Reading a designed binder against a bacterial dehydratase, mutation by mutation

The target is 3-hydroxyacyl-[acyl-carrier-protein] dehydratase from Actinophytocola, or possibly one domain of it.

Target sequence: MLLLDEVTGLVTGQRLTATRTAVAGEPWGPAPLVESWCQAAGVLALHGTDPAPGRVLLLGAVHGAELAGAVAPGDVVEHRVTLSRADPGSAVLTGESVVDGRVVLLVRRVVVAVREREAADG
Starting binder sequence: MRLKMKLNGELKESKEWKGYEFDLTVEVYRKNGRIVIDWELKPKNEKARFLRPRVFVDGDIVYIIIEEV

The structures and the binding outcomes described here were all computed from predicted interfaces, and none has been measured.

The first variant combined R52Y, R54K and I65D, and it ranked higher than the starting design, becoming the running best. Binder residues 52 and 54 sit on strand 5, where both arginines had formed salt bridges with the target's Glu35. Tyr52 gave up that bridge but still packed against the target's Leu59, while Lys54 preserved its own. Residue 65 had no steady target contact before or after. One positive charge near Glu35 may be enough, though the three mutations cannot be separated.

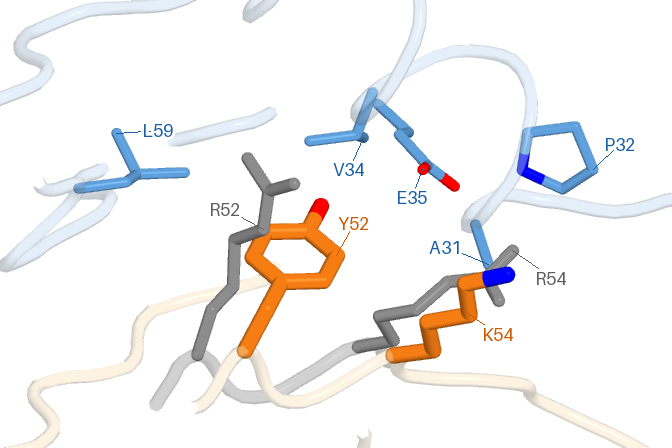
R52Y and R54K near the target's Ala31, Pro32, Val34, Glu35 and Leu59, with old side chains in gray, new ones in orange and target residues in blue. In every panel, a dashed line is a polar contact in that particular model; the text goes by what most predictions agree on, which may be fewer bonds.

Next came E40V, R49F and Y52I together. This variant was predicted to bind about as well as the running best, which stayed in place. On strand 4, Val40 made only marginal contact where the binder's Glu40 had packed on the target's Ala61. In a loop, Phe49 packed on the target's Arg115, replacing an arginine that had set like charges close together. Ile52 still covered the target's Leu59, plausibly because isoleucine, like tyrosine, offers it a nonpolar surface.

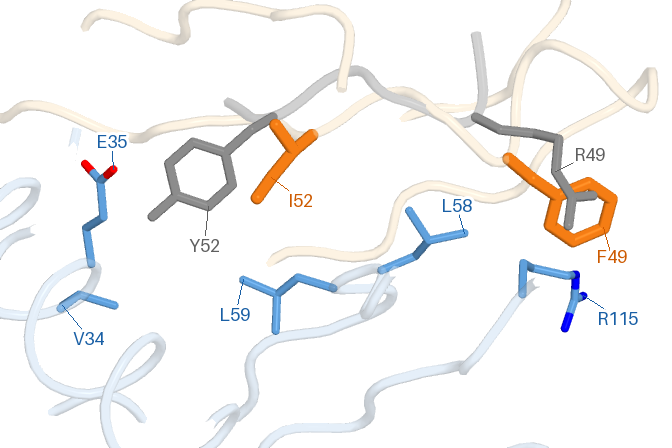
R49F and Y52I, with the target's Val34, Glu35, Leu58, Leu59 and Arg115.

R34V and V55Q were then tried as a pair, and the result ranked far lower than the running best. The binder's Arg34, on strand 4, had packed on the target's Glu66, Leu67 and Ala68 and formed a salt bridge with Glu66. Val55, on strand 5, had a backbone hydrogen bond with the target's Ala31. The model could not place the variant reliably, so its new contacts are unknown. Valine has no charge to offer Glu66, which may have contributed.

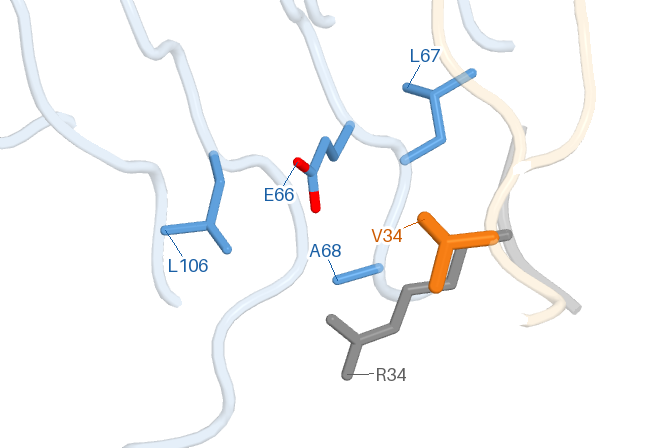
R34V beside the target's Glu66, Leu67, Ala68 and Leu106.

V55F was tested alone, and it too was predicted to destabilize the complex strongly. The backbone hydrogen bond between binder residue 55 and the target's Ala31 disappeared, and the new phenylalanine hardly touched that alanine. Ile37 of the binder also lost a backbone hydrogen bond with the target's Gly64. Phenylalanine is much larger than valine, so a lack of room is a reasonable inference. The running best was unchanged.

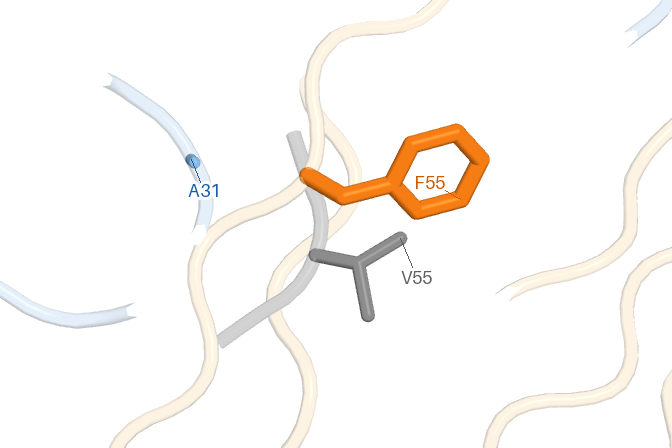
V55F next to the target's Ala31.

The following variant carried I35L, W39Y and K54R, and it ranked lower than the running best. On strand 4, Leu35 held its backbone hydrogen bond and packing with the target's Leu67 and also reached Pro30. Tyr39 kept the backbone hydrogen bond with the target's Val62 but no longer packed on Leu59, Gly60 or Ala61, as Trp39 had. Arg54 still bridged to Glu35. These contacts do not show which mutation was responsible.

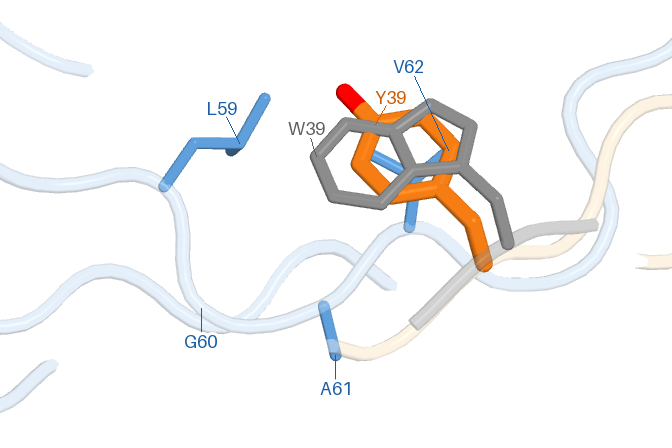
W39Y against the target's Leu59, Gly60, Ala61 and Val62.

With L41Y and Y52K, the complex was predicted to be far less stable than the running best. Leu41 of the binder, on strand 4, had shared a backbone hydrogen bond with the target's Gly60, and Tyr52 had packed on Leu59. No trustworthy placement came out of the model, so neither new side chain can be assigned contacts. Tyrosine is considerably bulkier than leucine and may fit poorly beside Gly60, but the two mutations were not separated.

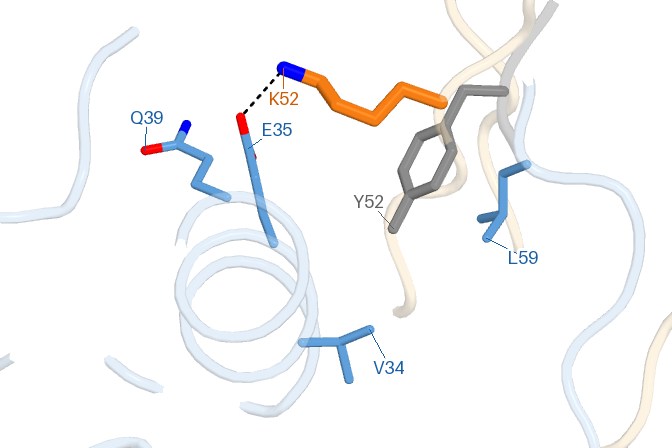
Y52K, with the target's Val34, Glu35, Gln39 and Leu59.

W39L, made on its own, ranked higher and became the running best. Trp39 had packed across the target's Leu59, Gly60, Ala61 and Val62; Leu39 retained only the backbone hydrogen bond with Val62. The binder's Asp38 also lost its contacts with the target's His63 and Arg108, while Tyr52 gained packing on Leu58 and Val69 on Val56. The contacts do not readily explain the gain, although a smaller side chain may have let its neighbors settle differently.

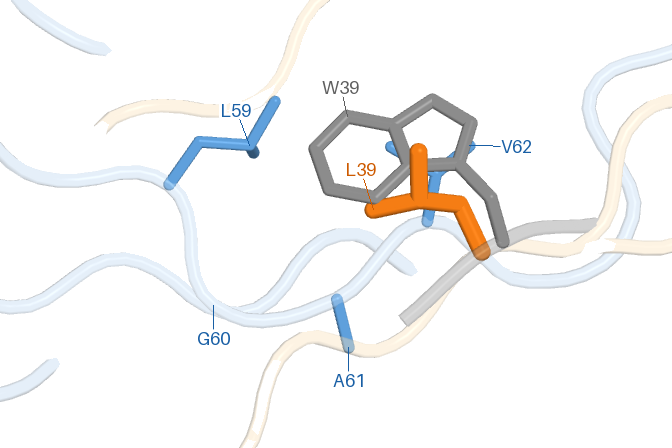
W39L over the target's Leu59, Gly60, Ala61 and Val62.

L3I and L41I were added to that design, and the pair was predicted to stabilize the complex further, giving a new running best. Residue 3, on strand 1, had no steady target contact either way. Ile41 preserved the backbone hydrogen bond with the target's Gly60 and now packed on it too. Phe56, on the binder's strand 5, moved from the target's Ala31 to Trp28 and Pro32, and Arg2 also met Trp28. An aromatic side chain suits Trp28 well, which may be part of the improvement.

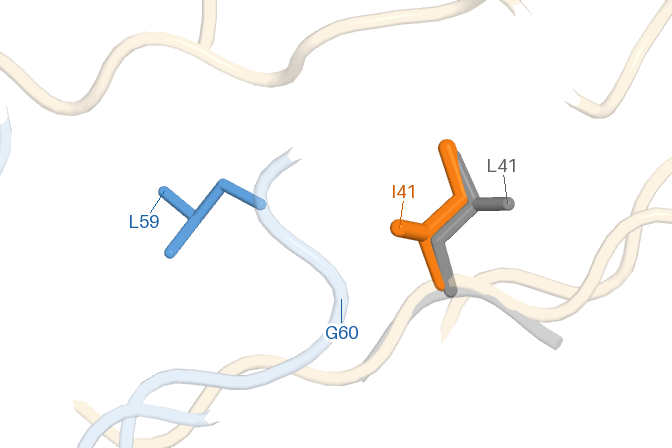
L41I at the target's Leu59 and Gly60.

L39W and I41L reversed two accepted mutations at once, and the variant ranked far lower. Trp39 recovered its packing on the target's Leu59, Gly60, Ala61 and Val62, and Asp38 regained His63 and Arg108. Against that, residue 41 no longer packed on Gly60, Arg2 lost Trp28, and Tyr52 lost a hydrogen bond to Glu35. The broad tryptophan surface evidently did not make up for the rest, though the pair does not say which change cost more.

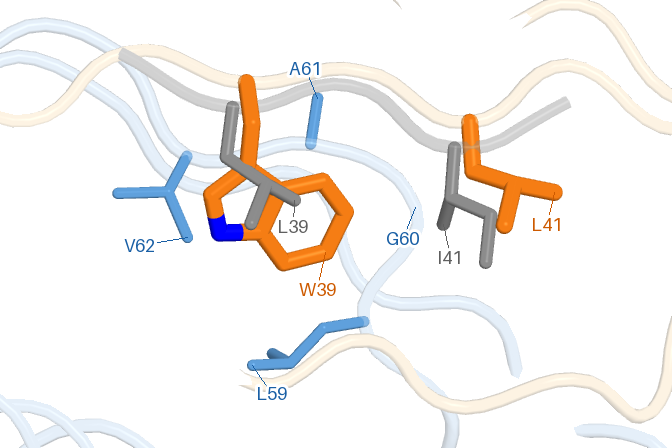
L39W and I41L, with the target's Leu59, Gly60, Ala61 and Val62.

K54R then appeared by itself and ranked lower than the running best. Lys54 had packed on the target's Glu35, whereas Arg54 formed a salt bridge with it. Elsewhere, the binder's Phe56 gave up Pro32 for Ala31. Both side chains are positively charged, so charge alone cannot account for the drop; arginine's larger size may matter.

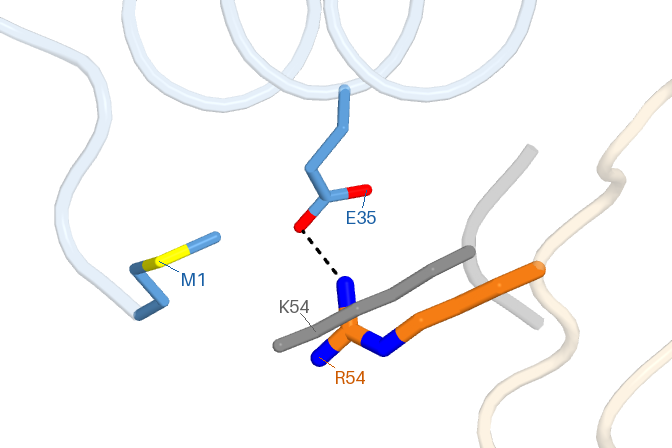
K54R near the target's Met1 and Glu35.

I41Q joined F50W in the next variant, which also ranked below the running best. Gln41 held the backbone hydrogen bond with the target's Gly60 but lost the packing. Trp50, in a loop, still packed on the target's Val56, Arg115, Glu116 and Arg117, though not on Leu58. Arg2 and Phe56 both came away from Trp28. Glutamine's polarity may suit the Gly60 contact less well than isoleucine, but the tryptophan could equally be involved.

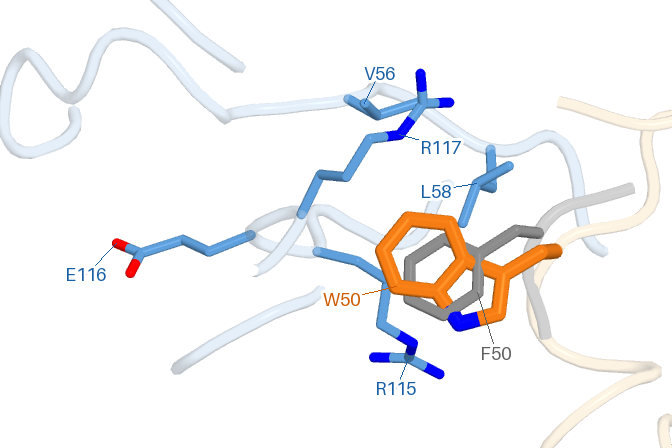
F50W around the target's Val56, Leu58, Arg115, Glu116 and Arg117.

V36W and F56V together were predicted to weaken the complex greatly. Val36, on strand 4, had packed on the target's Gly64 and Glu66; Trp36 reached only Glu66. Val56 packed on Ala31 instead of Trp28 and Pro32, and the binder's Arg2 and Tyr63 also lost Trp28. Valine is smaller than phenylalanine and has no aromatic ring to offer Trp28, a likely but unisolated part of the loss.

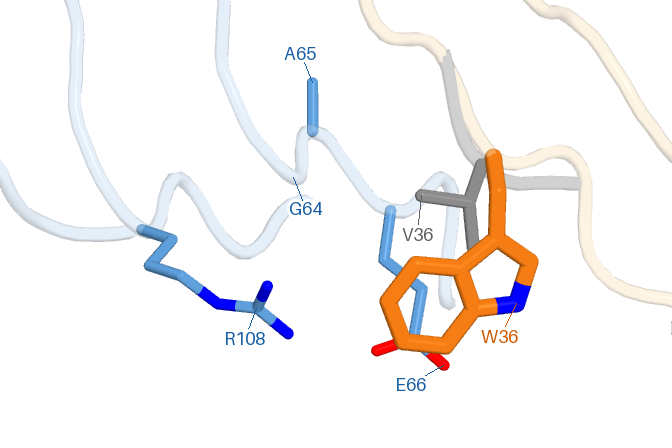
V36W beside the target's Gly64, Ala65, Glu66 and Arg108.

K54L was a single mutation, and it ranked far below the running best. The lysine had packed on the target's Glu35. No dependable pose was found for the leucine version, so its contacts remain open. Leucine cannot supply a positive charge opposite Glu35, which is the simplest inference for the fall.

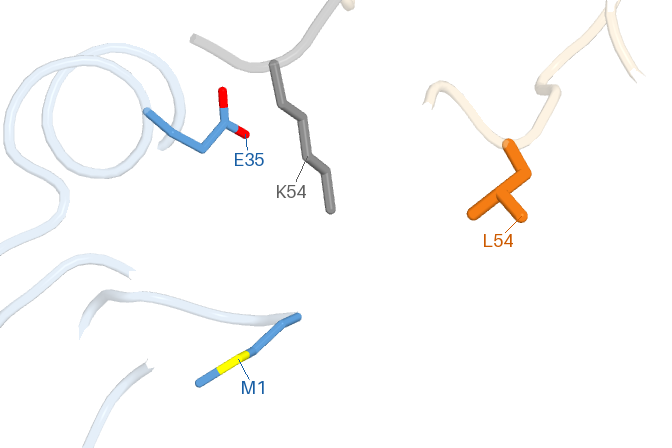
K54L laid onto the earlier design's pose, near the target's Met1 and Glu35.

L39A and R49M were paired next, and the variant was predicted to be much less stable than the running best. Ala39 retained the backbone hydrogen bond with the target's Val62. Met49 packed on Leu58 and Arg115 but lost its backbone hydrogen bond to Arg115, and Ile41 lost both contacts with Gly60. Removing the like charge near Arg115 was evidently not enough to offset the losses, whose source remains unresolved.

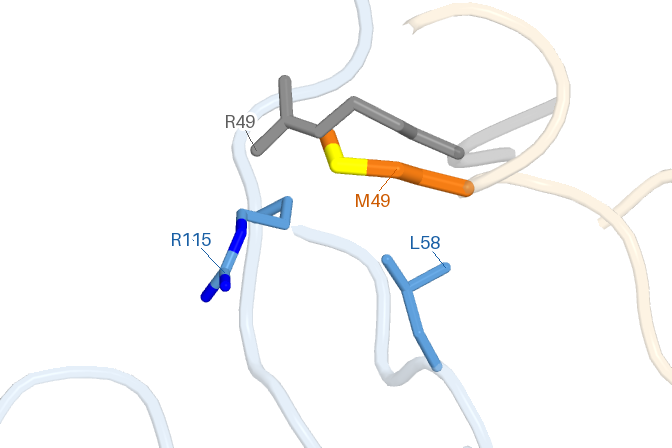
R49M with the target's Leu58 and Arg115.

I35L, F50L and P53V went in together and ranked far lower. Before the change, Ile35 had packed on the target's Leu67, Pro53 on Leu59, and Phe50 on Val56, Leu58, Arg115, Glu116 and Arg117. The model gave no reliable arrangement afterward. Leucine lacks the aromatic ring of Phe50, a possible factor that the other two mutations obscure.

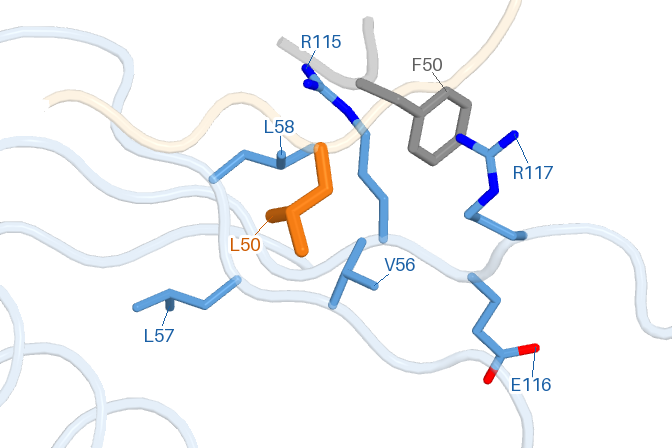
F50L laid onto the earlier design's pose, with the target's Val56, Leu57, Leu58, Arg115, Glu116 and Arg117.

The variant with L51F and V69F was predicted to be far less stable than the running best. Leu51 had made only slight contact with the target's Leu58, but Val69, at the binder's end, had packed on Val56 and Leu58 and made a backbone hydrogen bond to Arg117. Neither phenylalanine held a steady target contact. Their added bulk may have been hard to accommodate, though the pair leaves the cause shared.

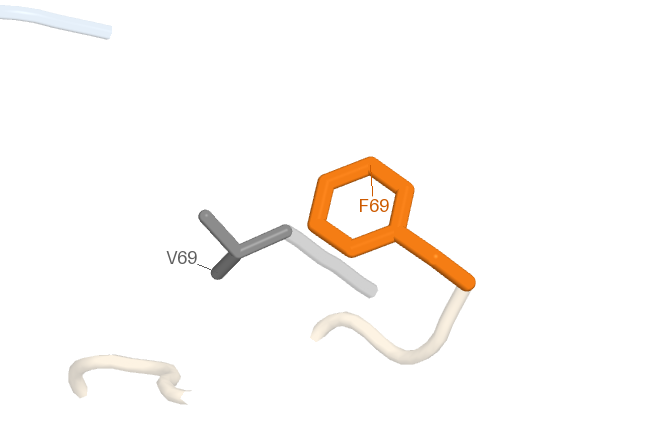
V69F, with the old binder laid onto the new pose and no target residue close enough to be drawn.

D38T, F56L and Y63F formed another triple, which ranked far lower. Asp38 had used its side chain to hydrogen bond to the backbone of the target's Gly64, while Phe56 and Tyr63 had packed on Trp28. No confident new placement was available. Leucine at 56 gives up an aromatic partner for Trp28, a plausible contributor among three.

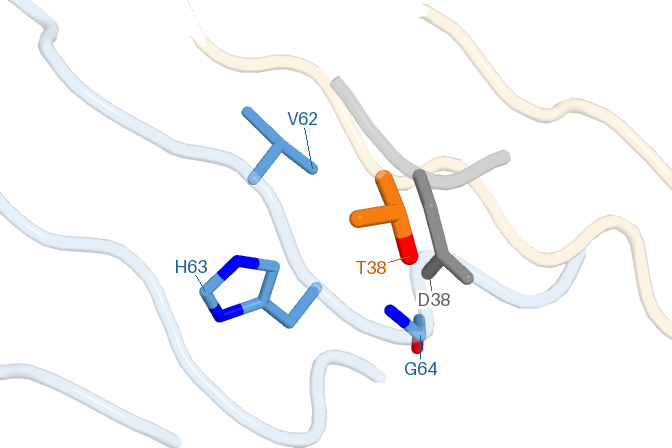
D38T laid onto the earlier design's pose, near the target's Val62, His63 and Gly64.

I35K and L39R were combined on strand 4, and the complex was predicted to be strongly destabilized. Both residues preserved their backbone hydrogen bonds, with the target's Leu67 and Val62 respectively. Lys35 lost its packing on Leu67, while Arg39 gained packing on Val62. The whole pose shifted, and Ile41 came off Gly60. A charged lysine is a poor match for Leu67, which may have contributed.

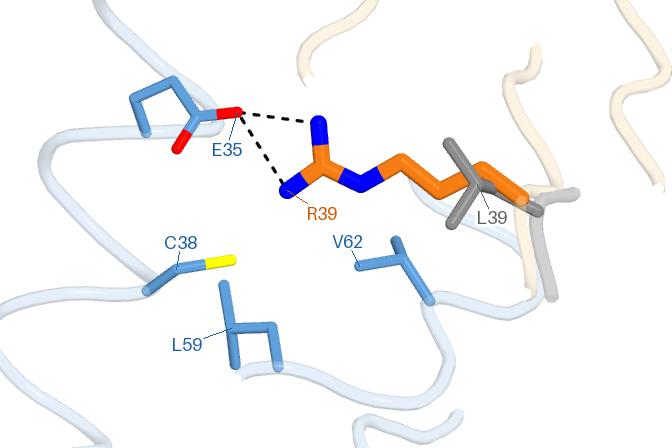
L39R with the target's Glu35, Cys38, Leu59 and Val62.

The overall best is therefore the design that gained L3I and L41I, on top of W39L and the earlier R52Y, R54K and I65D. It ranked far higher than the starting design, still only as a prediction.

Best binder sequence: MRIKMKLNGELKESKEWKGYEFDLTVEVYRKNGRIVIDLEIKPKNEKARFLYPKVFVDGDIVYIDIEEV

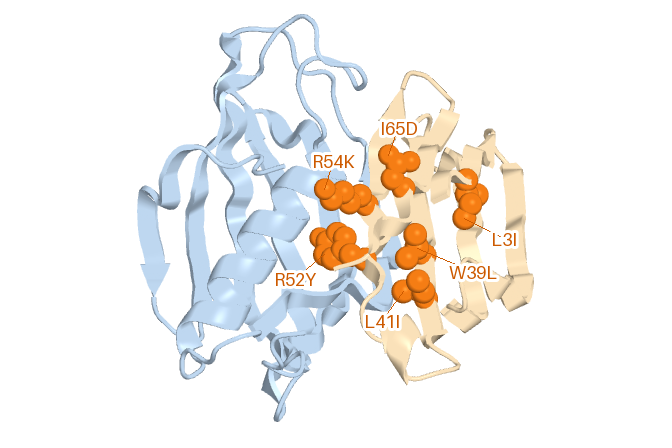
The whole complex, with the target in pale blue, the binder in pale orange and the side chains that differ from the start as orange spheres.

For this target, the predictions favor a binder whose strand 4 pairs by backbone hydrogen bonds with the target's strand residues from Gly60 to Leu67. Along it, position 41 favors isoleucine, which packs on Gly60, and position 39 favors leucine: tryptophan, tyrosine, alanine and arginine all fared worse there, though only the tryptophan comparison was made alone. Position 35 looks best as a nonpolar isoleucine against Leu67, and position 34 as an arginine facing Glu66, both judged only from combined mutations.

On strand 5, position 54 favors lysine opposite Glu35; arginine was worse and uncharged leucine far worse, each tested singly. Position 55 favors valine over phenylalanine, also tested singly. Tyrosine at 52 suits Leu58, Leu59 and Glu35, although isoleucine came out about level in a mixed variant. Aromatic residues at 56 and 50 seem worth preserving, the first against Trp28 and Pro32, the second against the patch from Val56 to Arg117, but neither was isolated.

What to avoid is added bulk at 55, loss of the positive charge at 54 and, more tentatively, polar or oversized side chains at 41. Nor should wide contact be pursued for its own sake: tryptophan at 39 touched more of the target than leucine did, yet was predicted to bind less well.